# Reshaping a minibinder for UPF0235 protein GEV05_11515

The target was UPF0235 protein GEV05_11515, from Betaproteobacteria.

Target sequence: MTPRHRSAQPLPVWAKARPDGAGLVLTLHVQPGARASGPAGRHGEALKLRIAAPATDNKANEALGAFLQRSLGVPRASIRIAHGRSSRHKVVEIAAEPQSVAARLNAWDRGETP

Starting minibinder: SDLERLEALVAQAVKAKSKAEKERIKREFKRIYKSSSKETQKRVYRKLRASGLVEIYYEFMGILN

Predicted structure:
């Protein structure tokens, strides 16, 4: 995919830059038990993510971290579930420069798979 | 200062006893936060993270839908 622009891209409504400049925050609706992990459109003002892992909180959370690491190209240590570890509605912080992932996040918002 | 006002509002929110009181506090926090300097916005966010209260920030700013 040819990048449309190299200047600052807006983030989708479910992703916000952290005020401290240390990364971004994603609002996710996580659905475990899927055959494959990937974005599945919006759920309210969250991004719906199907996660190929059992519904138990530990396995789903680990698979979510692994999916975000692989699909966004960020270190696993940069990914933190800030809210909702035991809930499908999760807020995830990522310690990465927002523009380094903005194109991928916007593609997910448009329904494009990784 | 705006920072002191924002911190006081968070302390009030922790102690609030009703939904209406929390909603009033949320509205006032958002108004002050959005008009404050970028430096103040960074500082209040960092202080809330350090004190374990960043979820209140996420709630007030509509991140916890």
């Amino acid at each position: 995919m040819t990048p449309r622009h190299r200047s600052a891209q807006p983030l989708p409504v479910w992703a916000k830059a952290r005020p401290d400049g240390a990364g971004l925050v994603l609002t996710l609706h996580v659905q475990p038990g899927a055959r494959a992990s990937g974005p599945a459109g919006r759920h309210g003002e969250a991004l719906k993510l199907r996660i190929a892992a059992p519904a138990t909180d530990n396995k789903a959370n680990e698979a979510l971290g692994a999916f975000l690491q692989r699909s966004l190209g960020v270190p696993r240590a940069s990914i933190r579930i800030a809210h909702g570890r035991s809930s499908r509605h999760k807020v995830v912080e990522i310690a990465a420069e927002p523009q380094s992932v903005a194109a991928r996040l916007n593609a997910w918002d448009r329904g494009e798979t990784p | 200062s705006d920072l002191e006002r924002l911190e006081a509002l968070v302390a009030q929110a922790v102690k609030a006893k009703s939904k209406a009181e929390k909603e009033r506090i949320k509205r006032e926090f958002k108004r002050i936060y959005k008009s404050s300097s970028k430096e103040t916005q960074k500082r209040v966010y960092r202080k809330l993270r350090a004190s374990g209260l960043v979820e209140i920030y996420y709630e007030f700013m509509g991140i916890l839908n």

All structures and binding outcomes here were computed, and none has been tested by experiment.

## N65 to T

We begin with N to T at position 65, which left predicted binding essentially unchanged. At the binder's tip, N65 had only grazed target E45 and H89, and threonine found no lasting partner. The starting design remained the reference, our best so far.

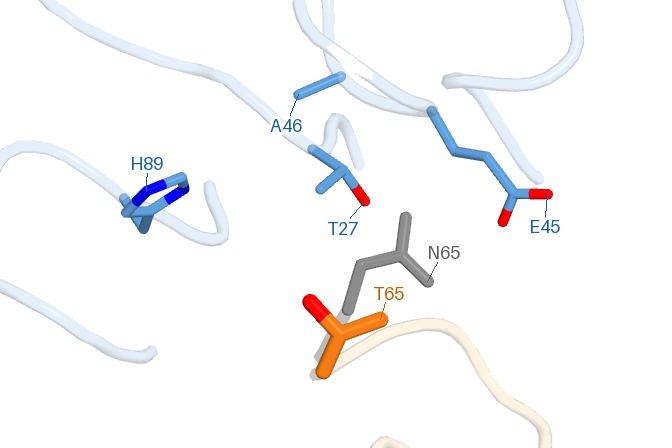
N to T at position 65 near target T27, E45, A46 and H89, with the old side chain gray, the new one orange and target residues blue. The close-ups each come from a single predicted structure, whose polar contacts are dashed; some don't hold up in repeat predictions, and the text doesn't count them.

## R46 to N, E55 to L, Y58 to N

This mutant combined R to N at position 46, E to L at position 55 and Y to N at position 58. The model found it far less likely to bind and could not place it reliably.

In the reference, binder R46 had rested against target D20, and binder E55 had hydrogen-bonded to target H83. Binder Y58 had covered target V25, V91 and E93, also hydrogen-bonding to E93. Leucine has no polar side-chain group and asparagine lacks tyrosine's broad ring, so several losses may have added up.

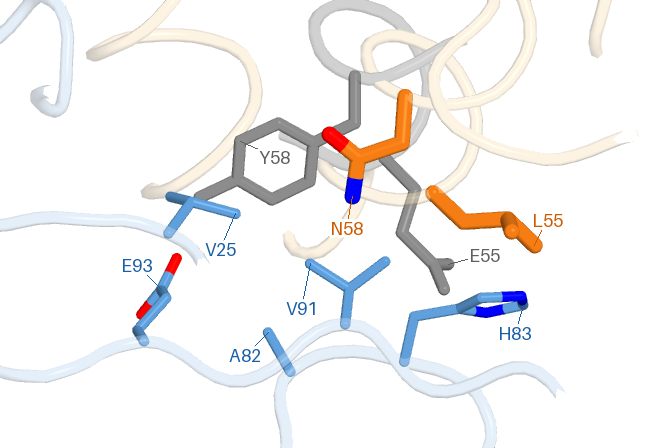
Y to N at position 58 and E to L at position 55, with target V25, A82, H83, V91 and E93.

## V54 to T, E55 to D, I63 to Y

Next came V to T at position 54, E to D at position 55 and I to Y at position 63. Together they made binding more likely, by the model, and this mutant became the reference.

In the binder's fourth helix, V54 had lacked a steady partner. Threonine is similar in size but carries a hydroxyl, and it hydrogen-bonded to target R80 and the backbone of A82. The shorter D55 kept the bond to target H83 while adding bonds to the backbone of A82 and G84. In the binder's tail, Y63 lay against target V25, giving up isoleucine's contacts with K16, T27 and V91.

Binder Y45 also gained a hydrogen bond to target E93 while losing its packing on R18, and binder Y58 spread onto target A82 and H83. Small polar residues plausibly suited the exposed backbone around target A82, though no replacement was tested alone.

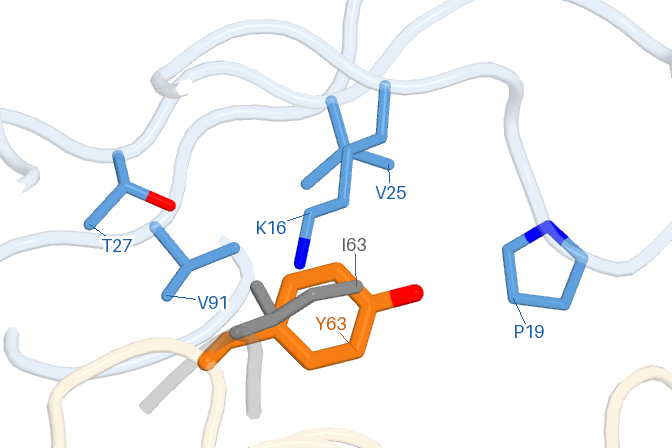
I to Y at position 63, with target K16, P19, V25, T27 and V91.

## F60 to L

With F to L at position 60, the modelled chance of binding stayed about level. Neither side chain, in the binder's fourth helix, made a stable contact with the target, and phenylalanine stayed.

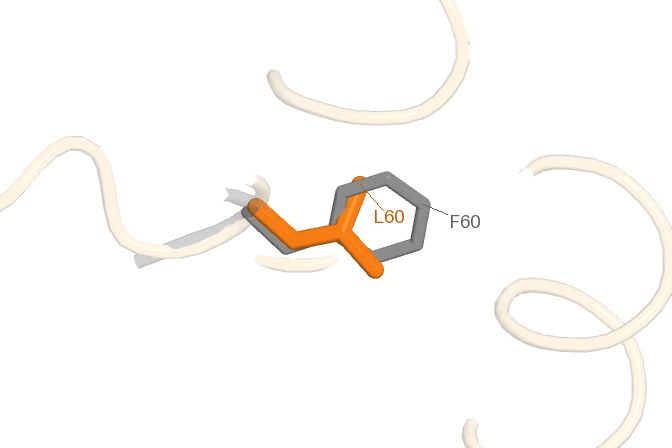
F to L at position 60, with no target residue close enough to draw.

## K26 to R

K to R at position 26 made the binder neither more nor less likely to bind in the model. This replacement kept a positive charge in the second helix, away from the target. Elsewhere, binder Y63 picked up target K16 and binder D55 lost its bonds to the backbone of target A82 and G84, to no net effect. The reference stood.

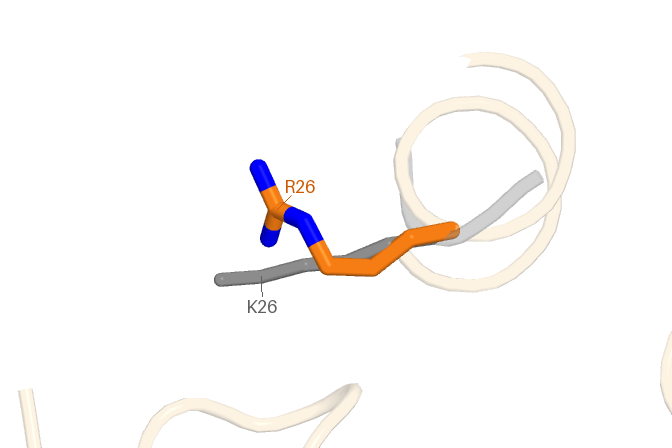
K to R at position 26, with no target residue near enough to show.

## L53 to Q, I56 to L, L64 to P

Now consider L to Q at position 53, I to L at position 56 and L to P at position 64. The model judged this mutant more likely to bind, and all three were carried forward.

Binder positions 53 and 56 had no steady target contact before or after. Binder L64 had leaned on target H83, H89, K90 and V91, whereas proline packed against H89 and hydrogen-bonded through its backbone to H83. Beside it, the backbone of binder N65 bonded to target S87, and binder Y63 moved from target V25 to V91. Proline restricts backbone motion and may have held the tail in a useful shape, although the other replacements could have helped indirectly.

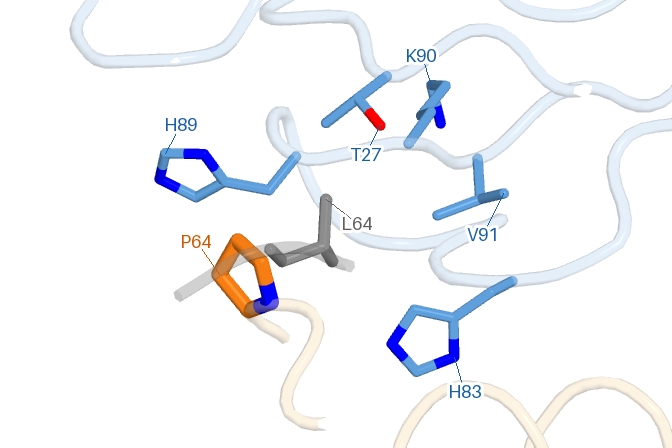
L to P at position 64, with target T27, H83, H89, K90 and V91.

## K42 to F, Y57 to W, N65 to T

Predicted binding became less likely with K to F at position 42, Y to W at position 57 and N to T at position 65, so none was kept.

Binder F42 settled against target P19 and D20, which lysine had only brushed, W57 kept tyrosine's contact with target P19, and binder R46 gained a salt bridge to target D20. But T65 lost asparagine's hydrogen bonds to target H83 and S87. The same replacement had been harmless earlier, when N65 made no such bonds, so the tail's new arrangement may have made it costly. The larger rings could also have contributed.

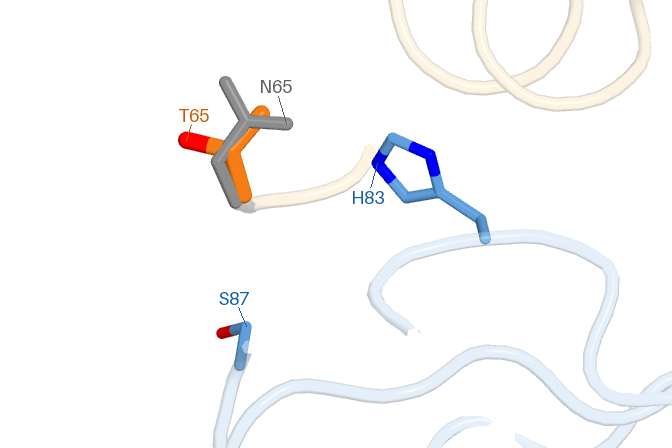
N to T at position 65, with target H83 and S87.

## K42 to M, R46 to H, P64 to Y

K to M at position 42, R to H at position 46 and P to Y at position 64 gave a mutant much less likely to bind, by the model.

Binder M42 stayed at the fringe of the interface, and H46 added a hydrogen bond to target D20. Binder Y64 packed against target H83 and H89, but the tail's backbone bonds to target H83 and S87 disappeared. A bigger side chain seemed a poor substitute for the shape proline had supported.

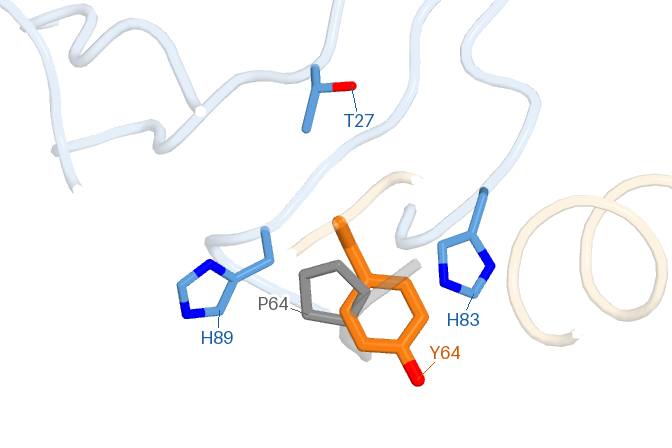
P to Y at position 64, with target T27, H83 and H89.

## Y45 to W, Y58 to Q, P64 to H

After Y to W at position 45, Y to Q at position 58 and P to H at position 64, the computed likelihood of binding fell sharply. No trustworthy arrangement of the complex emerged.

Binder Y45, in the third helix, had lain against target P19 and D20, while Y58 had covered the target's strands. Both had hydrogen-bonded to target E93. This mutant removed both hydroxyls along with the tail's proline, so the cause could not be narrowed down.

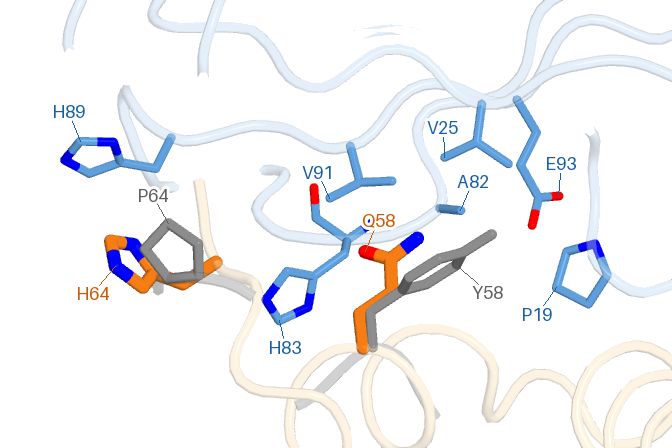
Y to Q at position 58 and P to H at position 64, laid onto the earlier design's pose, with target P19, V25, A82, H83, H89, V91 and E93.

## Y45 to D, T54 to S, Y58 to L

The model also rated Y to D at position 45, T to S at position 54 and Y to L at position 58 as far less likely to bind.

The binder docked differently, with D45 and S54 making no steady target contacts. Of the broad patch under binder Y58, leucine retained only target V91. Aspartate may also have been unwelcome near the target's acidic D20 and E93.

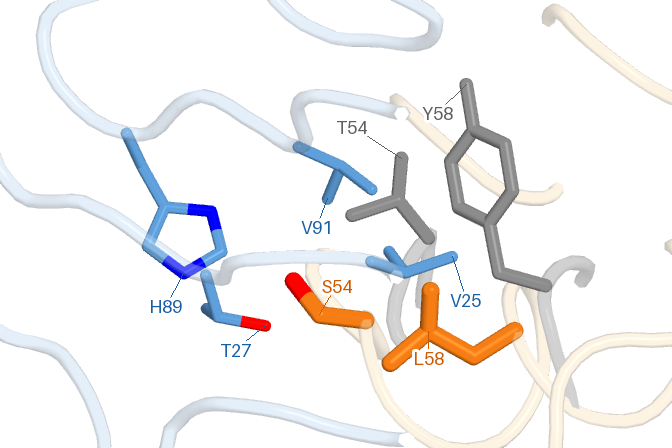
Y to L at position 58 and T to S at position 54, with the old binder laid onto the new pose beside target V25, T27, H89 and V91.

## Y33 to K, Y45 to H, Y63 to W

Y to K at position 33, Y to H at position 45 and Y to W at position 63 left the binder much less likely to bind, by the model, with its placement uncertain.

Binder Y33 had only skimmed target P19, and Y63 had rested on target V91. Histidine at binder position 45 might have been too short to reach target E93 as tyrosine had, but that remained a guess. Here Y58 was intact, and it was not enough.

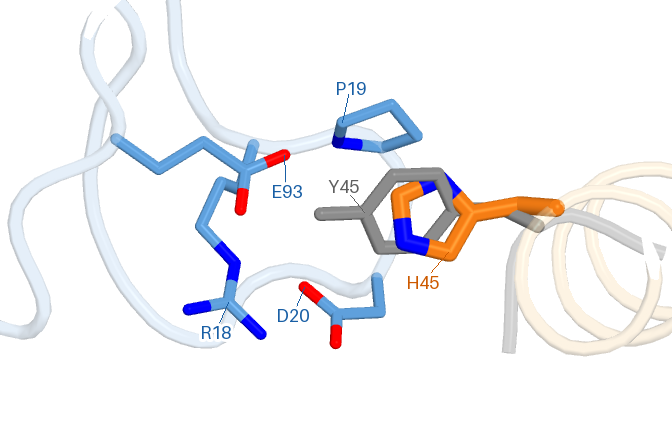
Y to H at position 45, laid onto the earlier design's pose, with target R18, P19, D20 and E93.

## Y57 to F

Y to F at position 57 made no appreciable difference to predicted binding. Either binder ring packed against target P19, suggesting that this hydroxyl was dispensable. The reference kept its tyrosine.

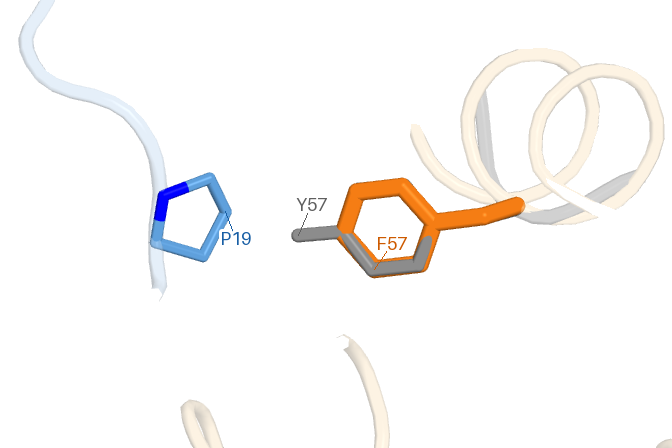
Y to F at position 57, with target P19.

## F60 to L, revisited

F to L at position 60 returned, now on the reference carrying Q53, L56 and P64. This time the mutant was more likely to bind, by the model, and it became the reference.

Again neither side chain engaged the target, so the contacts did not explain the gain. Leucine may have fitted the altered binder better internally.

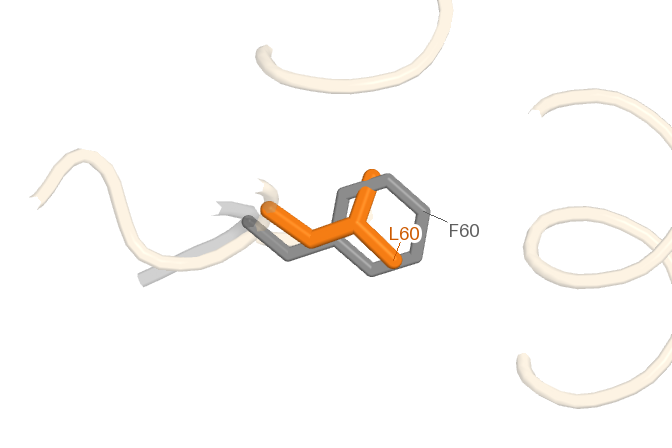
F to L at position 60, with no target residue within drawing range.

## K42 to E, R46 to Q, R49 to Q

With K to E at position 42, R to Q at position 46 and R to Q at position 49, the model considered binding less likely.

These replacements stripped positive charge from the binder's third helix. Binder Q46 still touched target D20, but E42 hardly did. Binder Q49 escaped arginine's proximity to the like-charged target R18, yet gave up the salt bridge to target E93. Binder Y45 also lost a hydrogen bond to target R18, and binder T54 lost its bond to the backbone of target A82. The acidic D20 and E93 probably favored the original basic side chains, which stayed.

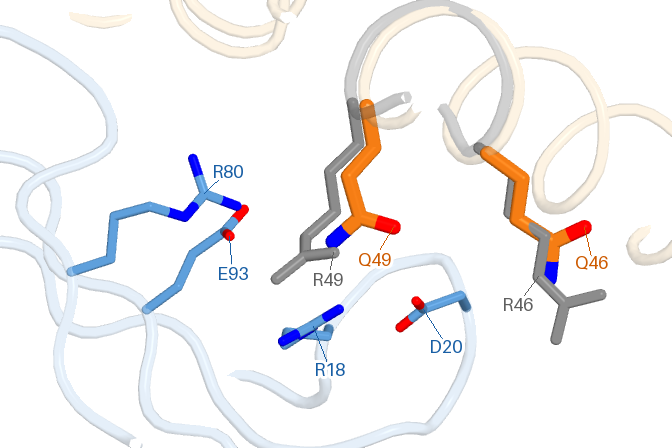
R to Q at positions 49 and 46, with target R18, D20, R80 and E93.

## K42 to V, Y58 to I, E59 to T

A steep drop in the modelled chance of binding followed K to V at position 42, Y to I at position 58 and E to T at position 59.

Binder V42 still met target D20, and position 59 had scarcely been involved. Binder I58, however, touched only target H83 and could not hydrogen-bond to E93. The binder shifted, and its T54 lost the bonds to target R80 and A82. As with leucine, a greasy side chain alone appeared unable to do tyrosine's job.

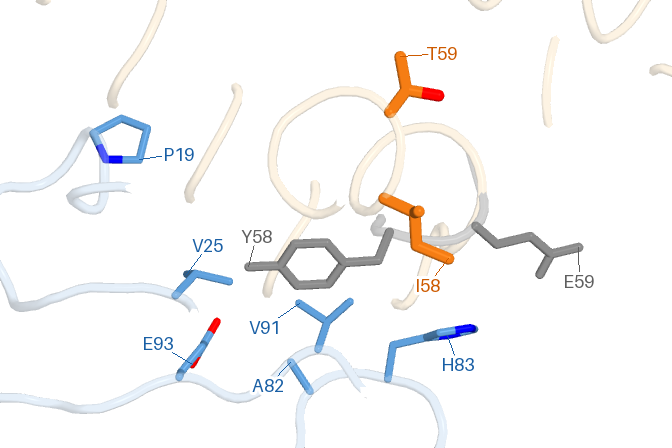
Y to I at position 58 and E to T at position 59, with target P19, V25, A82, H83, V91 and E93.

## T54 to Y, D55 to N, P64 to Y

T to Y at position 54, D to N at position 55 and P to Y at position 64 made the mutant far less likely to bind in the model.

Binder Y54 still packed against target R80 and A82, but without threonine's hydrogen bonds. Binder N55 held target H83 and lost the backbone of A82 and G84. Binder Y64 reached across target T27, L28, A46, H89 and K90, while the tail's backbone bonds to target H83 and S87 vanished. Wider packing apparently could not make up for the missing polar network.

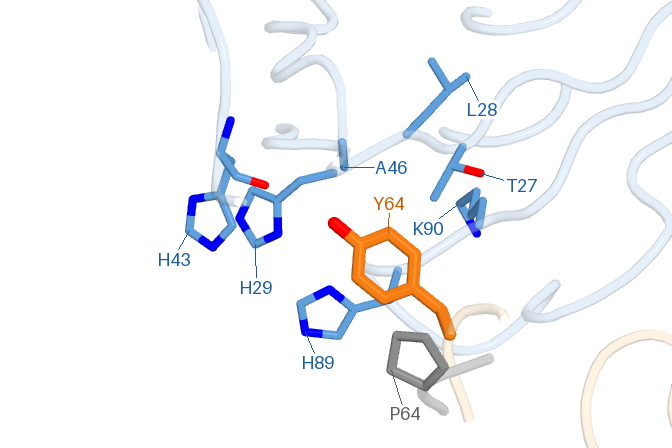
P to Y at position 64, with target T27, L28, H29, H43, A46, H89 and K90.

## K42 to N, P64 to N, N65 to H

For K to N at position 42, P to N at position 64 and N to H at position 65, the prediction was a much lower likelihood of binding.

Binder N42 stayed against target D20. Binder N64 touched target H83 without proline's backbone bond, and H65 lost the bond to target S87. The tail came loose even with a small residue at position 64, suggesting that bulk alone was not the problem.

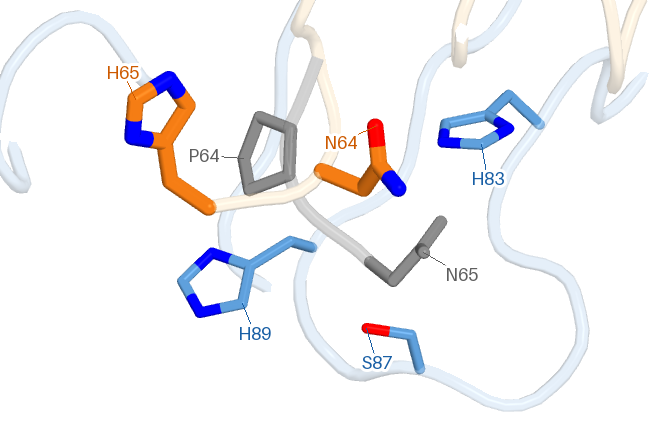
P to N at position 64 and N to H at position 65, with target H83, S87 and H89.

## What this target wants

The best design carried Q53, T54, D55, L56, L60, Y63 and P64. By the model, it was far more likely to bind than the starting design, and its interface was predicted with confidence.

Final sequence: SDLERLEALVAQAVKAKSKAEKERIKREFKRIYKSSSKETQKRVYRKLRASGQTDLYYELMGYPN

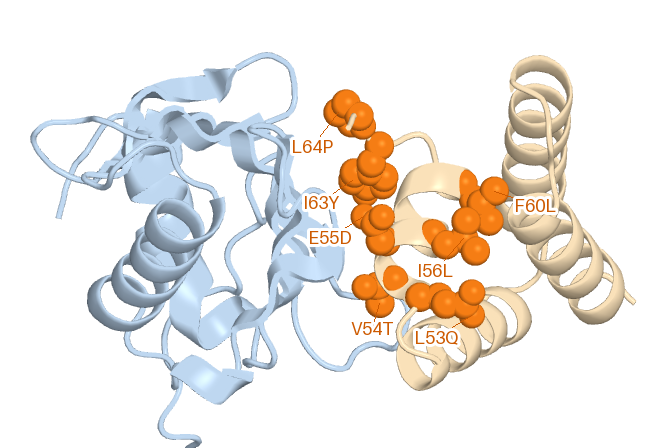
The final complex, with the target pale blue, the binder pale orange and side chains that differ from the start as orange spheres.

The predictions favored tyrosines at binder positions 45 and 58, with rings covering target P19 and D20 and the V25 and V91 patch respectively, and both hydrogen-bonding to target E93. They favored small polar T54 and D55 along target R80 and A82 to G84. In the tail, they favored Y63 against target V91, then P64 and N65 presenting backbone to target H83 and S87. Basic residues at binder positions 42, 46 and 49 appeared to suit target D20 and E93, either tyrosine or phenylalanine served at position 57 against target P19, and leucine at position 60 helped only in the later background.

The predictions argued against replacing Y45, Y58 or P64, removing the third helix's positive charge, or trading backbone hydrogen bonds for bulk. Those warnings came from combined replacements, so each position's share remained uncertain.